Interviewer: The target is a matrixin family metalloprotease from Bacteroidota, possibly a single domain of it: MLPIRNILRSIRLFGYILLAASFVCGCARNADHITTIALQPYGSFDRKTANEIAEVLTHTYKARCVILKKKSLPQEAFINVKTPRYRADELLRILHDDKPDSIDYILGLTDSDISTTKRDSEGNIKEPAEKYTDWGVFGLGYRPGVSCVVSSFRLKEPRNRFYDRIFKVCIHEIGHNLGLDHCDNEGCVMADAAESIKTVDRVSSHLCVACRSKIHL

The starting minibinder is: MKLHIYRYYDEETGRYYYRLYEDDGDEITWYPFYLQTPKPLSDREALEILRRMLEEEKRRRRRRR

Computed backbone of the complex, before any changes:
């Protein structure tokens, strides 16, 4: 499976600090705490895909990743204004409220479509409101915060780009949880890619040096 | 509970990488530690080292509780 290996090579080349089991890496980035990221698969989200995402995140963020037992999407998040969707904002709140204290960040994974309300810099719904009240997204995450969600629904086609896309979106949303803003470096995975799949395809799968420094990676 | 080794070779570094994940039937856990070696290890060799790393990681988590 070439896309996964290529992404993993890029991530591993990027993070060429030898990582030993014993935290003997005296880079002393941090306290003794090892970040734990939980993945919450919803519904029929593909188990192999969740496993590949876990591998990517453990490498990217030097984190422990736990794939939780799947559960149903919460019906209180469901809407069907134009098309069946789940409100990403509601999913974030539920994930936040349900997160165990033993877990630092939780990433919901769904193959159902998700949406948010797009707002301007003053917090008002962007105009025209009919378009932006229920706006489809690839993912959403609190910044900073403990929860994020990613949907494969809009990332699947063509199949040969799927893994590259979903890995980038997952890295991006966890980056927001950790406090990273959108990055001005156009090749950084934290560059603003929210508007289109073309932007997702254009960014790399790695954090730039500046972003890594901000989260002590 | 099953322990699995994920291994790969990186042509750019010329090194072999070994990572560990656990599958207990309900949850899968990936750990941030790994091995890199200039020559391949057998599954037994890699697992022995990774198990020691896992034990150390679990001891660290217990101390934090």
């Amino acid at each position: 499976m070439l896309p996964i290996r290529n992404i993993l090579r890029s991530i591993r080349l990027f993070g060429y600090i030898l990582l030993a089991a014993s935290f003997v890496c005296g880079c002393a980035r941090n306290a003794d705490h090892i970040t734990t990221i939980a993945l919450q698969p919803y519904g029929s989200f593909d188990r192999k895909t969740a496993n590949e995402i876990a591998e990517v995140l453990t490498h990217t963020y030097k984190a422990r990743c736990v794939i939780l037992k799947k559960k149903s999407l919460p019906q209180e998040a469901f809407i069907n204004v134009k098309t069946p969707r789940y409100r990403a904002d509601e999913l974030l709140r539920i994930l936040h409220d349900d997160k165990p204290d033993s877990i630092d960040y939780i990433l919901g994974l769904t193959d159902s479509d998700i949406s948010t309300t797009k707002r301007d810099s003053e917090g008002n719904i962007k105009e025209p409101a009919e378009k932006y009240t229920d706006w489809g997204v690839f993912g959403l995450g609190y910044r900073p915060g403990v929860s994020c969600v990613v949907s494969s629904f809009r990332l699947k086609e063509p199949r040969n780009r799927f893994y590259d896309r979903i890995f980038k979106v997952c890295i991006h949303e966890i980056g927001h949880n950790l406090g990273l803003d959108h990055c001005d470096n156009e090749g950084c995975v934290m560059a603003d890619a929210a508007e289109s799949i073309k932007t997702v395809d254009r960014v790399s799968s790695h954090l730039c040096v500046a972003c890594r420094s901000k989260i002590h990676l | 509970m099953k322990l699995h080794i994920y291994r790969y070779y990186d042509e750019e570094t010329g090194r072999y990488y070994y990572r560990l994940y656990e599958d207990d039937g309900d949850e899968i856990t990936w750990y941030p530690f790994y091995l890199q070696t200039p020559k391949p290890l057998s599954d037994r060799e890699a697992l022995e080292i990774l198990r020691r790393m896992l034990e150390e990681e679990k001891r660290r988590r217990r101390r934090r509780r």

Designer: All structures and changes in binding here are computed, and no measurement confirms them.

Interviewer: The first mutant combines p.Tyr6Leu, p.Glu57Leu and p.Arg64Ala. What do the original residues touch?

Designer: Tyr6, on the binder's first strand, rests against target Glu55. On the binder's helix, Glu57 grazes target Ile34, while Arg64 lies against target Asp32 and hydrogen-bonds to its backbone. The mutant ranks far worse than the start, with no reliable placement on the target. Losing the ring or the hydrogen bond could matter, but the substitutions cannot be separated.

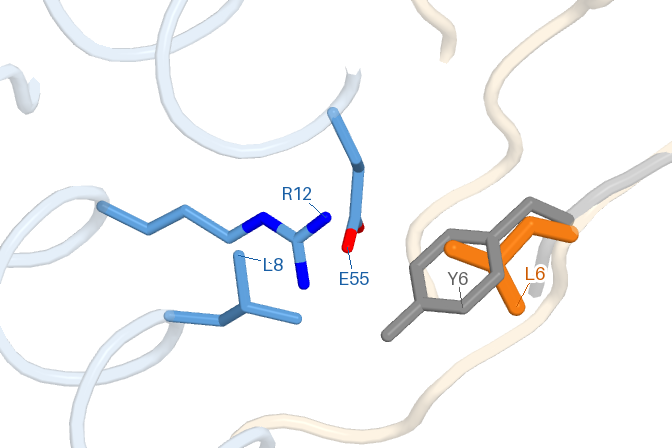
Binder p.Tyr6Leu is overlaid on the earlier pose near target Leu8, Arg12 and Glu55, with the old side chain gray, the new orange and target residues blue. Dashes in these pictures mark polar contacts in a single prediction; the description keeps to bonds found in a majority of the models.

Interviewer: What about p.Pro32Asp?

Designer: Pro32 sits in a loop after the third strand, against target Lys62, Ala63 and Arg64. Predicted affinity decreases sharply, and no convincing complex forms. Aspartate might seem suited to those positive neighbors, so I infer that proline's compact ring and constrained backbone matter more.

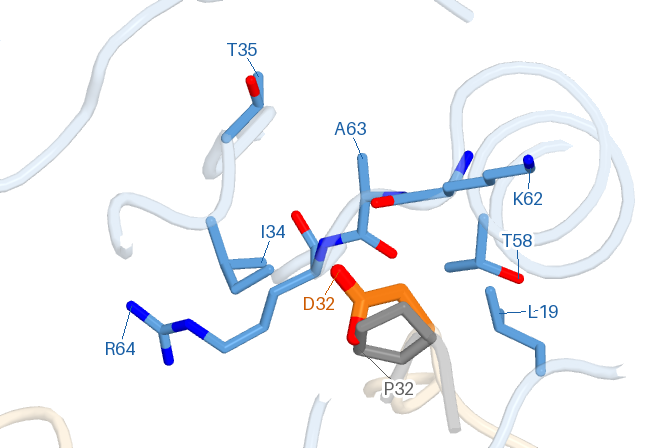
Binder p.Pro32Asp is overlaid on the earlier pose near target Lys62, Ala63 and Arg64.

Interviewer: And p.Tyr6Met with p.Tyr9Trp and p.Glu27Asp?

Designer: Tyr6 meets target Glu55, Tyr9 on the same strand has no lasting contact, and loop residue Glu27 leans on target Val66 and Leu68. This is a much poorer predicted binder, and its pose is uncertain. Methionine lacks tyrosine's flat face and aspartate has less reach than glutamate, though neither is isolated as the cause.

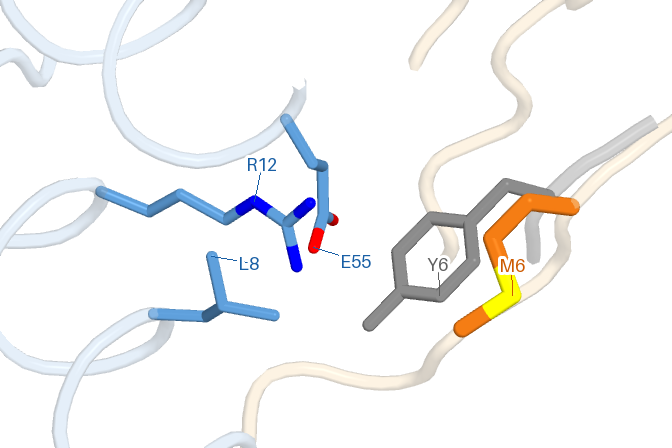
Binder p.Tyr6Met is overlaid on the earlier pose near target Leu8, Arg12 and Glu55.

Interviewer: How does p.Glu27Asp fare alongside p.Pro32Ile and p.Tyr34Ala?

Designer: Glu27 and Pro32 have the contacts just described, and Tyr34, on the fourth strand, brushes target Leu18 and Ala20. The combination is computed to be strongly unfavorable, leaving no dependable pose. Losing the proline again is one possible reason, but the shortened side chains could also contribute.

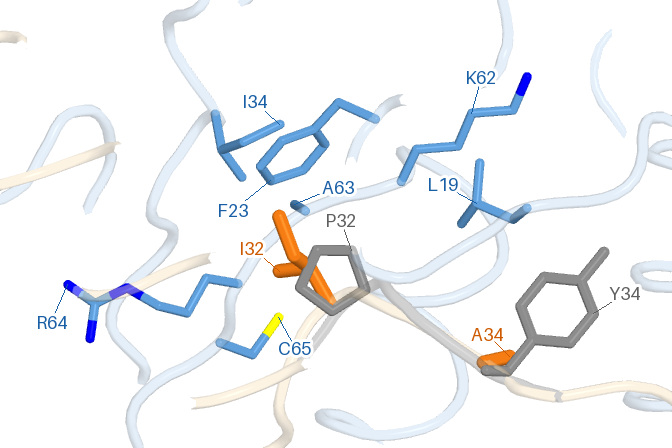
Binder p.Pro32Ile and p.Tyr34Ala are overlaid on the earlier pose near target Leu19, Phe23, Ala63 and Arg64.

Interviewer: What happens with p.Thr29Pro?

Designer: Thr29 touches target Arg64 and Val66. Its neighbors on the third strand, Ile28 and Trp30, form backbone hydrogen bonds with target Ile67 and Cys65. Predicted affinity is far lower, with no trustworthy binding arrangement. Proline lacks a backbone amide hydrogen and fits strands poorly, so it probably distorts the segment that pairs with the target.

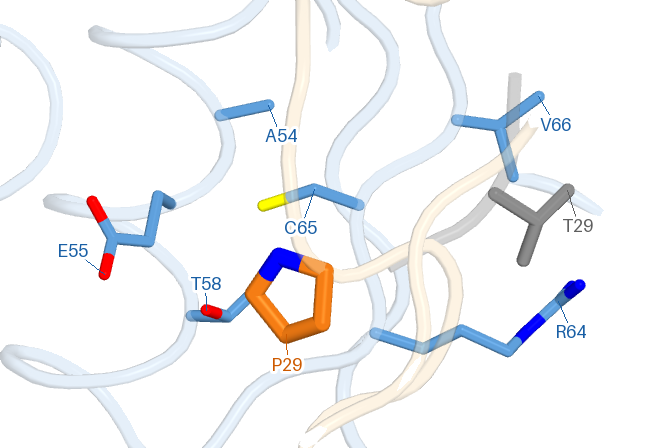
Binder p.Thr29Pro is overlaid on the earlier pose near target Arg64, Cys65 and Val66.

Interviewer: Take p.Tyr17Arg.

Designer: Tyr17, on the second strand, makes no consistent contact with the target. The mutant is a better predicted binder and replaces the start as the incumbent, the best design so far. Arg17 forms a salt bridge with target Glu55 and both touches and hydrogen-bonds to His59. A long, positive side chain seems well matched to this helix. The pose also moves: binder Tyr6 gains a hydrogen bond to target Glu52, binder Arg19 reaches target Thr58, and binder Thr29 leaves target Val66.

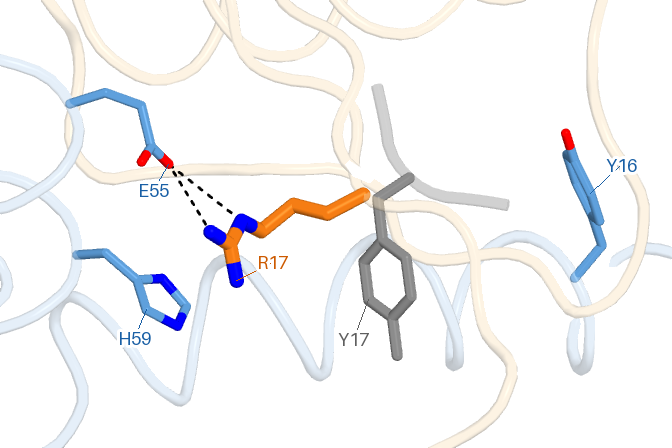
Binder p.Tyr17Arg is shown with target Tyr16, Glu55 and His59.

Interviewer: On that incumbent, what do p.Arg19Ser, p.Ile28Phe and p.Met53Leu do together?

Designer: Arg19, on the second strand, has a salt bridge to target Glu55, a hydrogen bond to His59 and packing against Thr58 and His59. Ile28 pairs with and lies against target Ile67, while Met53 on the helix skims target Val24. The mutant ranks far worse and finds no settled position. Serine cannot replace arginine's charge or reach, and phenylalanine may crowd the strand pairing, but the shares are unknown.

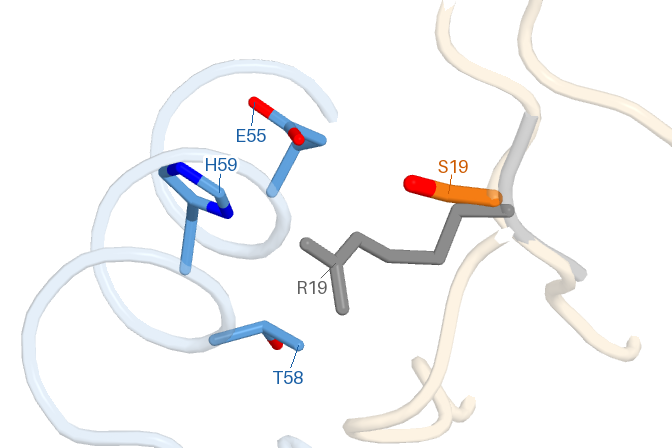
Binder p.Arg19Ser is overlaid on the earlier pose near target Glu55, Thr58 and His59.

Interviewer: What about p.Trp30Tyr?

Designer: Trp30 hydrogen-bonds to target Asn51, pairs its backbone with Cys65, and nestles against both, along with Ala54 and Glu55. Predicted affinity decreases greatly, and the pose becomes unreliable. The smaller ring may hold this particular design less securely, though the contacts give no firm explanation.

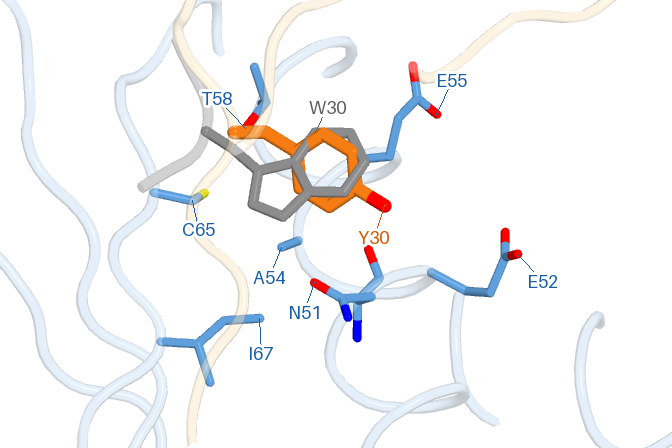
Binder p.Trp30Tyr is overlaid on the earlier pose near target Asn51, Ala54, Glu55 and Cys65.

Interviewer: And p.Tyr8Lys?

Designer: Tyr8, on the first strand, has no persistent target contact. With lysine, predicted affinity is far higher, and this mutant becomes the incumbent. Lys8 only grazes target Glu55 and Val56, too little to explain so large a change. Attraction to the acidic helix at a distance is a plausible contribution.

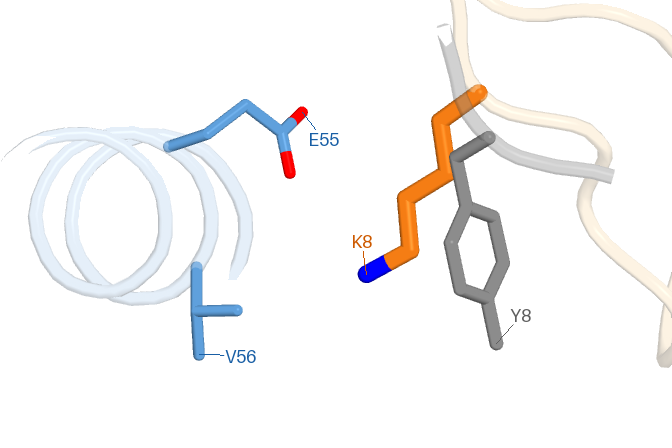
Binder p.Tyr8Lys is shown with target Glu55 and Val56.

Interviewer: With Lys8 present, what does p.Trp30Tyr do?

Designer: Trp30 still engages target Asn51, Ala54, Glu55 and Cys65. This time predicted affinity is essentially unchanged, so the incumbent stays. Tyr30 keeps the hydrogen bonds to target Asn51 and Cys65, and trades packing on Cys65 for Thr58. The pose shifts, bringing binder Arg19, Tyr31 and Pro32 against target Glu55, Arg64 and Lys62, respectively. Lys8 may steady the complex enough to accommodate either ring.

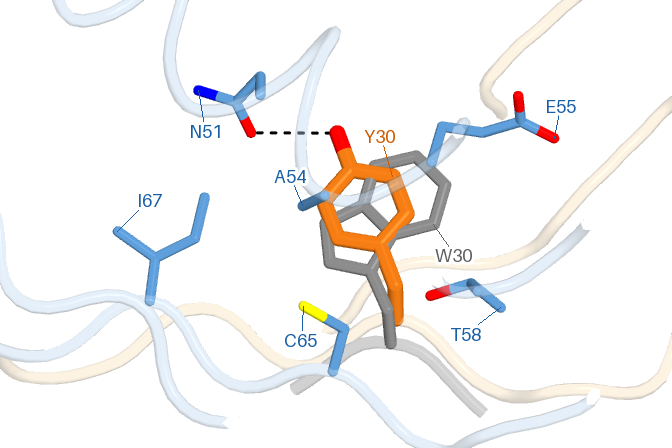
Binder p.Trp30Tyr is shown with target Asn51, Ala54, Thr58 and Cys65.

Interviewer: Consider p.Arg15Trp, p.Phe33Tyr and p.Arg61Lys together.

Designer: Arg15 on the second strand and Arg61 on the helix lack stable contacts, and Phe33 on the fourth strand lightly touches target Val24. The result is a poorer predicted binder. Yet Trp15 now meets target Ala20 and Tyr33 meets target Phe23 and Cys25, while Lys61 stays uninvolved. The contacts do not explain the decline, and added packing is evidently no guarantee of a better prediction.

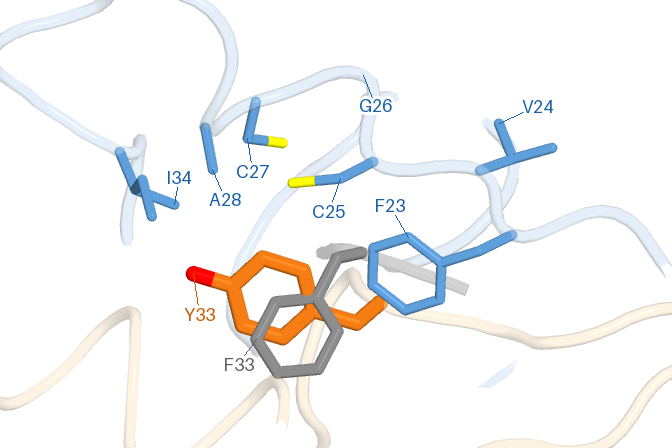
Binder p.Phe33Tyr is shown with target Phe23, Val24 and Cys25.

Interviewer: What does p.Lys8Asp do?

Designer: Lys8 sits at the fringe of target Glu55 and Val56. Aspartate is computed to be highly unfavorable, with no credible pose. Repulsion from target Glu55 would fit the whole series, in which the positive residue ranks above the neutral one and the negative residue also falls far short of it.

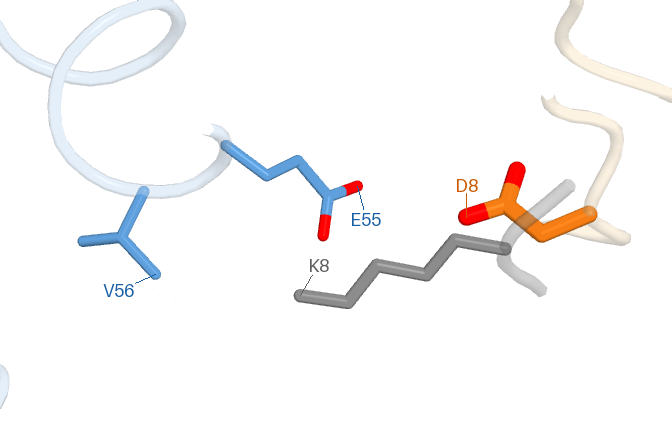
Binder p.Lys8Asp is shown with target Glu55 and Val56.

Interviewer: And p.Tyr31Leu?

Designer: Tyr31, on the third strand, makes only glancing contact with target Thr58. The mutant ranks far worse, without a well-defined complex. That faint contact hardly accounts for it. The ring may instead support the binder's own fold around the pairing strand.

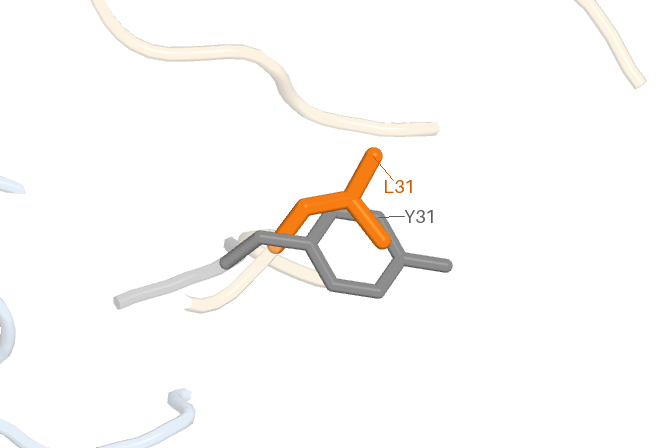
Binder p.Tyr31Leu is overlaid on the earlier pose, with no target residue near enough to draw.

Interviewer: How about p.Met1Gly, p.Trp30Tyr and p.Glu57Tyr?

Designer: Neither Met1, at the chain's start, nor Glu57 holds a steady contact, while Trp30 occupies its site by target Asn51, Ala54, Glu55 and Cys65. Predicted affinity increases, and all three substitutions enter the incumbent. Gly1 makes no lasting contact, Tyr30 keeps the hydrogen bonds and reaches target Thr58, and Tyr57 settles against target Ile34. Binder Arg19 also gains packing on target Glu55. Since p.Trp30Tyr alone was neutral on this background, an aromatic ring covering Ile34 is an attractive explanation, but it is not isolated.

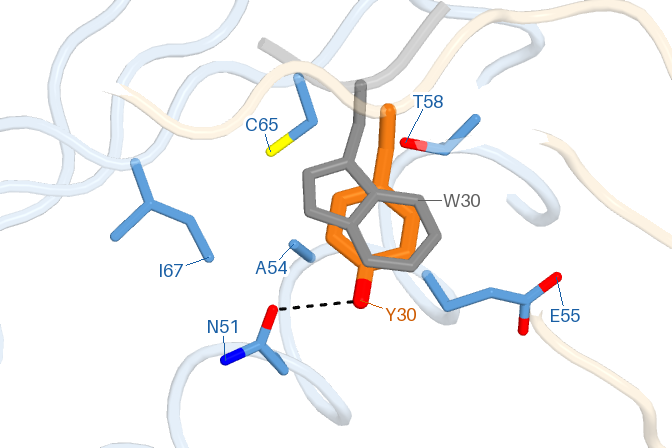
Binder p.Trp30Tyr is shown with target Asn51, Ala54, Glu55 and Thr58.

Interviewer: What comes of p.Arg17Gln, p.Tyr30Trp and p.Pro32Gly?

Designer: Arg17 engages target Glu55 and His59, Tyr30 lies by target Asn51, Ala54, Glu55 and Thr58, and Pro32 fits against target Ile34, Ala63 and Arg64. Predicted affinity is much lower. Gln17 loses the salt bridge and merely brushes His59, Gly32 only skims target Thr58, Ala63 and Arg64, and Trp30 resumes its earlier contacts.

The pose shifts too. Binder Lys8 gains a salt bridge to target Glu55, but binder Tyr6 and Glu12 lose hydrogen bonds to target Glu52 and His206, and binder Arg61 approaches the like-charged target Arg64. I suspect the lost arginine and proline, though these changes arrive together.

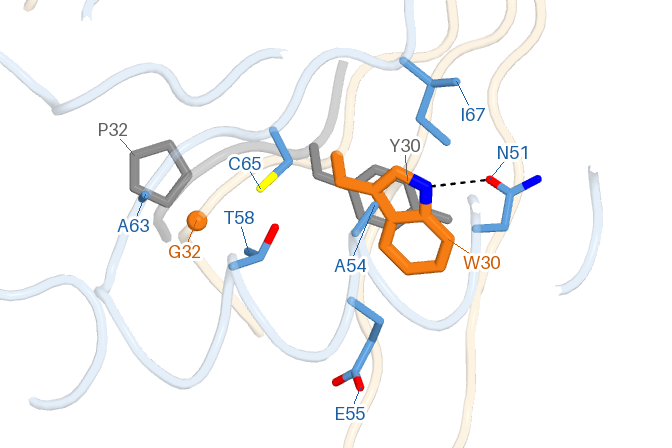
Binder p.Tyr30Trp and p.Pro32Gly are shown with target Asn51, Thr58, Ala63 and Cys65.

Interviewer: And p.Met53Phe?

Designer: Met53 now rests on target Phe23. The mutant ranks about the same, and the incumbent is kept. Phe53 touches target Ile7 as well as Phe23, binder Phe33 also reaches Phe23, and binder Arg52 hydrogen-bonds to target Ser10. However, binder Arg61 comes near target Arg64, and repulsion may offset those gains.

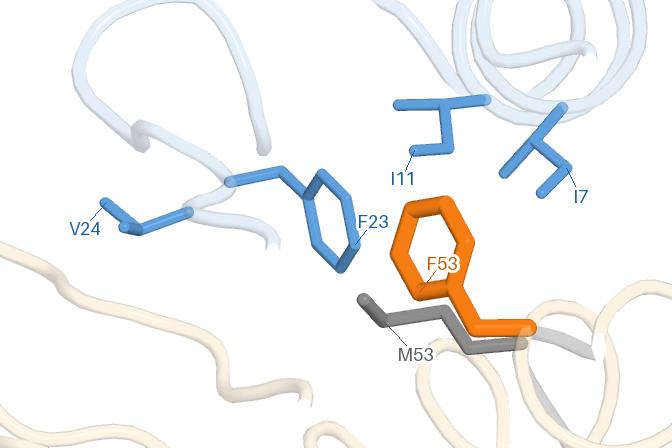
Binder p.Met53Phe is shown with target Ile7, Ile11, Phe23 and Val24.

Interviewer: Which design is best overall?

Designer: The one carrying p.Met1Gly, p.Tyr8Lys, p.Tyr17Arg, p.Trp30Tyr and p.Glu57Tyr. It is a far better predicted binder than the start, with a confidently modelled interface. Its sequence is: GKLHIYRKYDEETGRYRYRLYEDDGDEITYYPFYLQTPKPLSDREALEILRRMLEEYKRRRRRRR

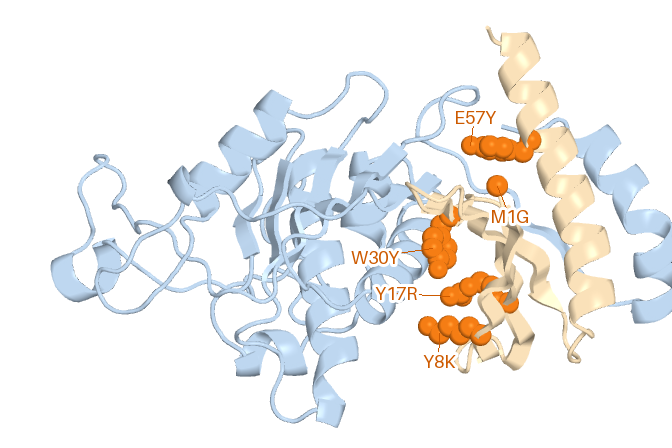
The final complex shows the target in pale blue and the binder in pale orange, with side chains that differ from the start as orange spheres.

Interviewer: What does this target want from a binder?

Designer: The predictions favor backbone pairing, from binder Ile28 and Tyr30 to target Ile67 and Cys65, and from binder Tyr34 and Gln36 to target Val24 and Ser22. They favor positive side chains facing the helix that bears target Glu55 and His59: Lys8 and Arg17 have direct support, and Arg19 makes matching contacts.

Binder position 30 suits an aromatic hydrogen-bond donor, with tyrosine tolerated once Lys8 is present. Tyr31 and Pro32 appear worth keeping, and position 53 accepts methionine or phenylalanine against target Phe23. Tyr6 by target Glu52 and Tyr57 on target Ile34 look useful, though neither is tested alone. The predictions disfavor aspartate at binder positions 8 and 32, leucine at 31, and proline at 29, within the pairing strand.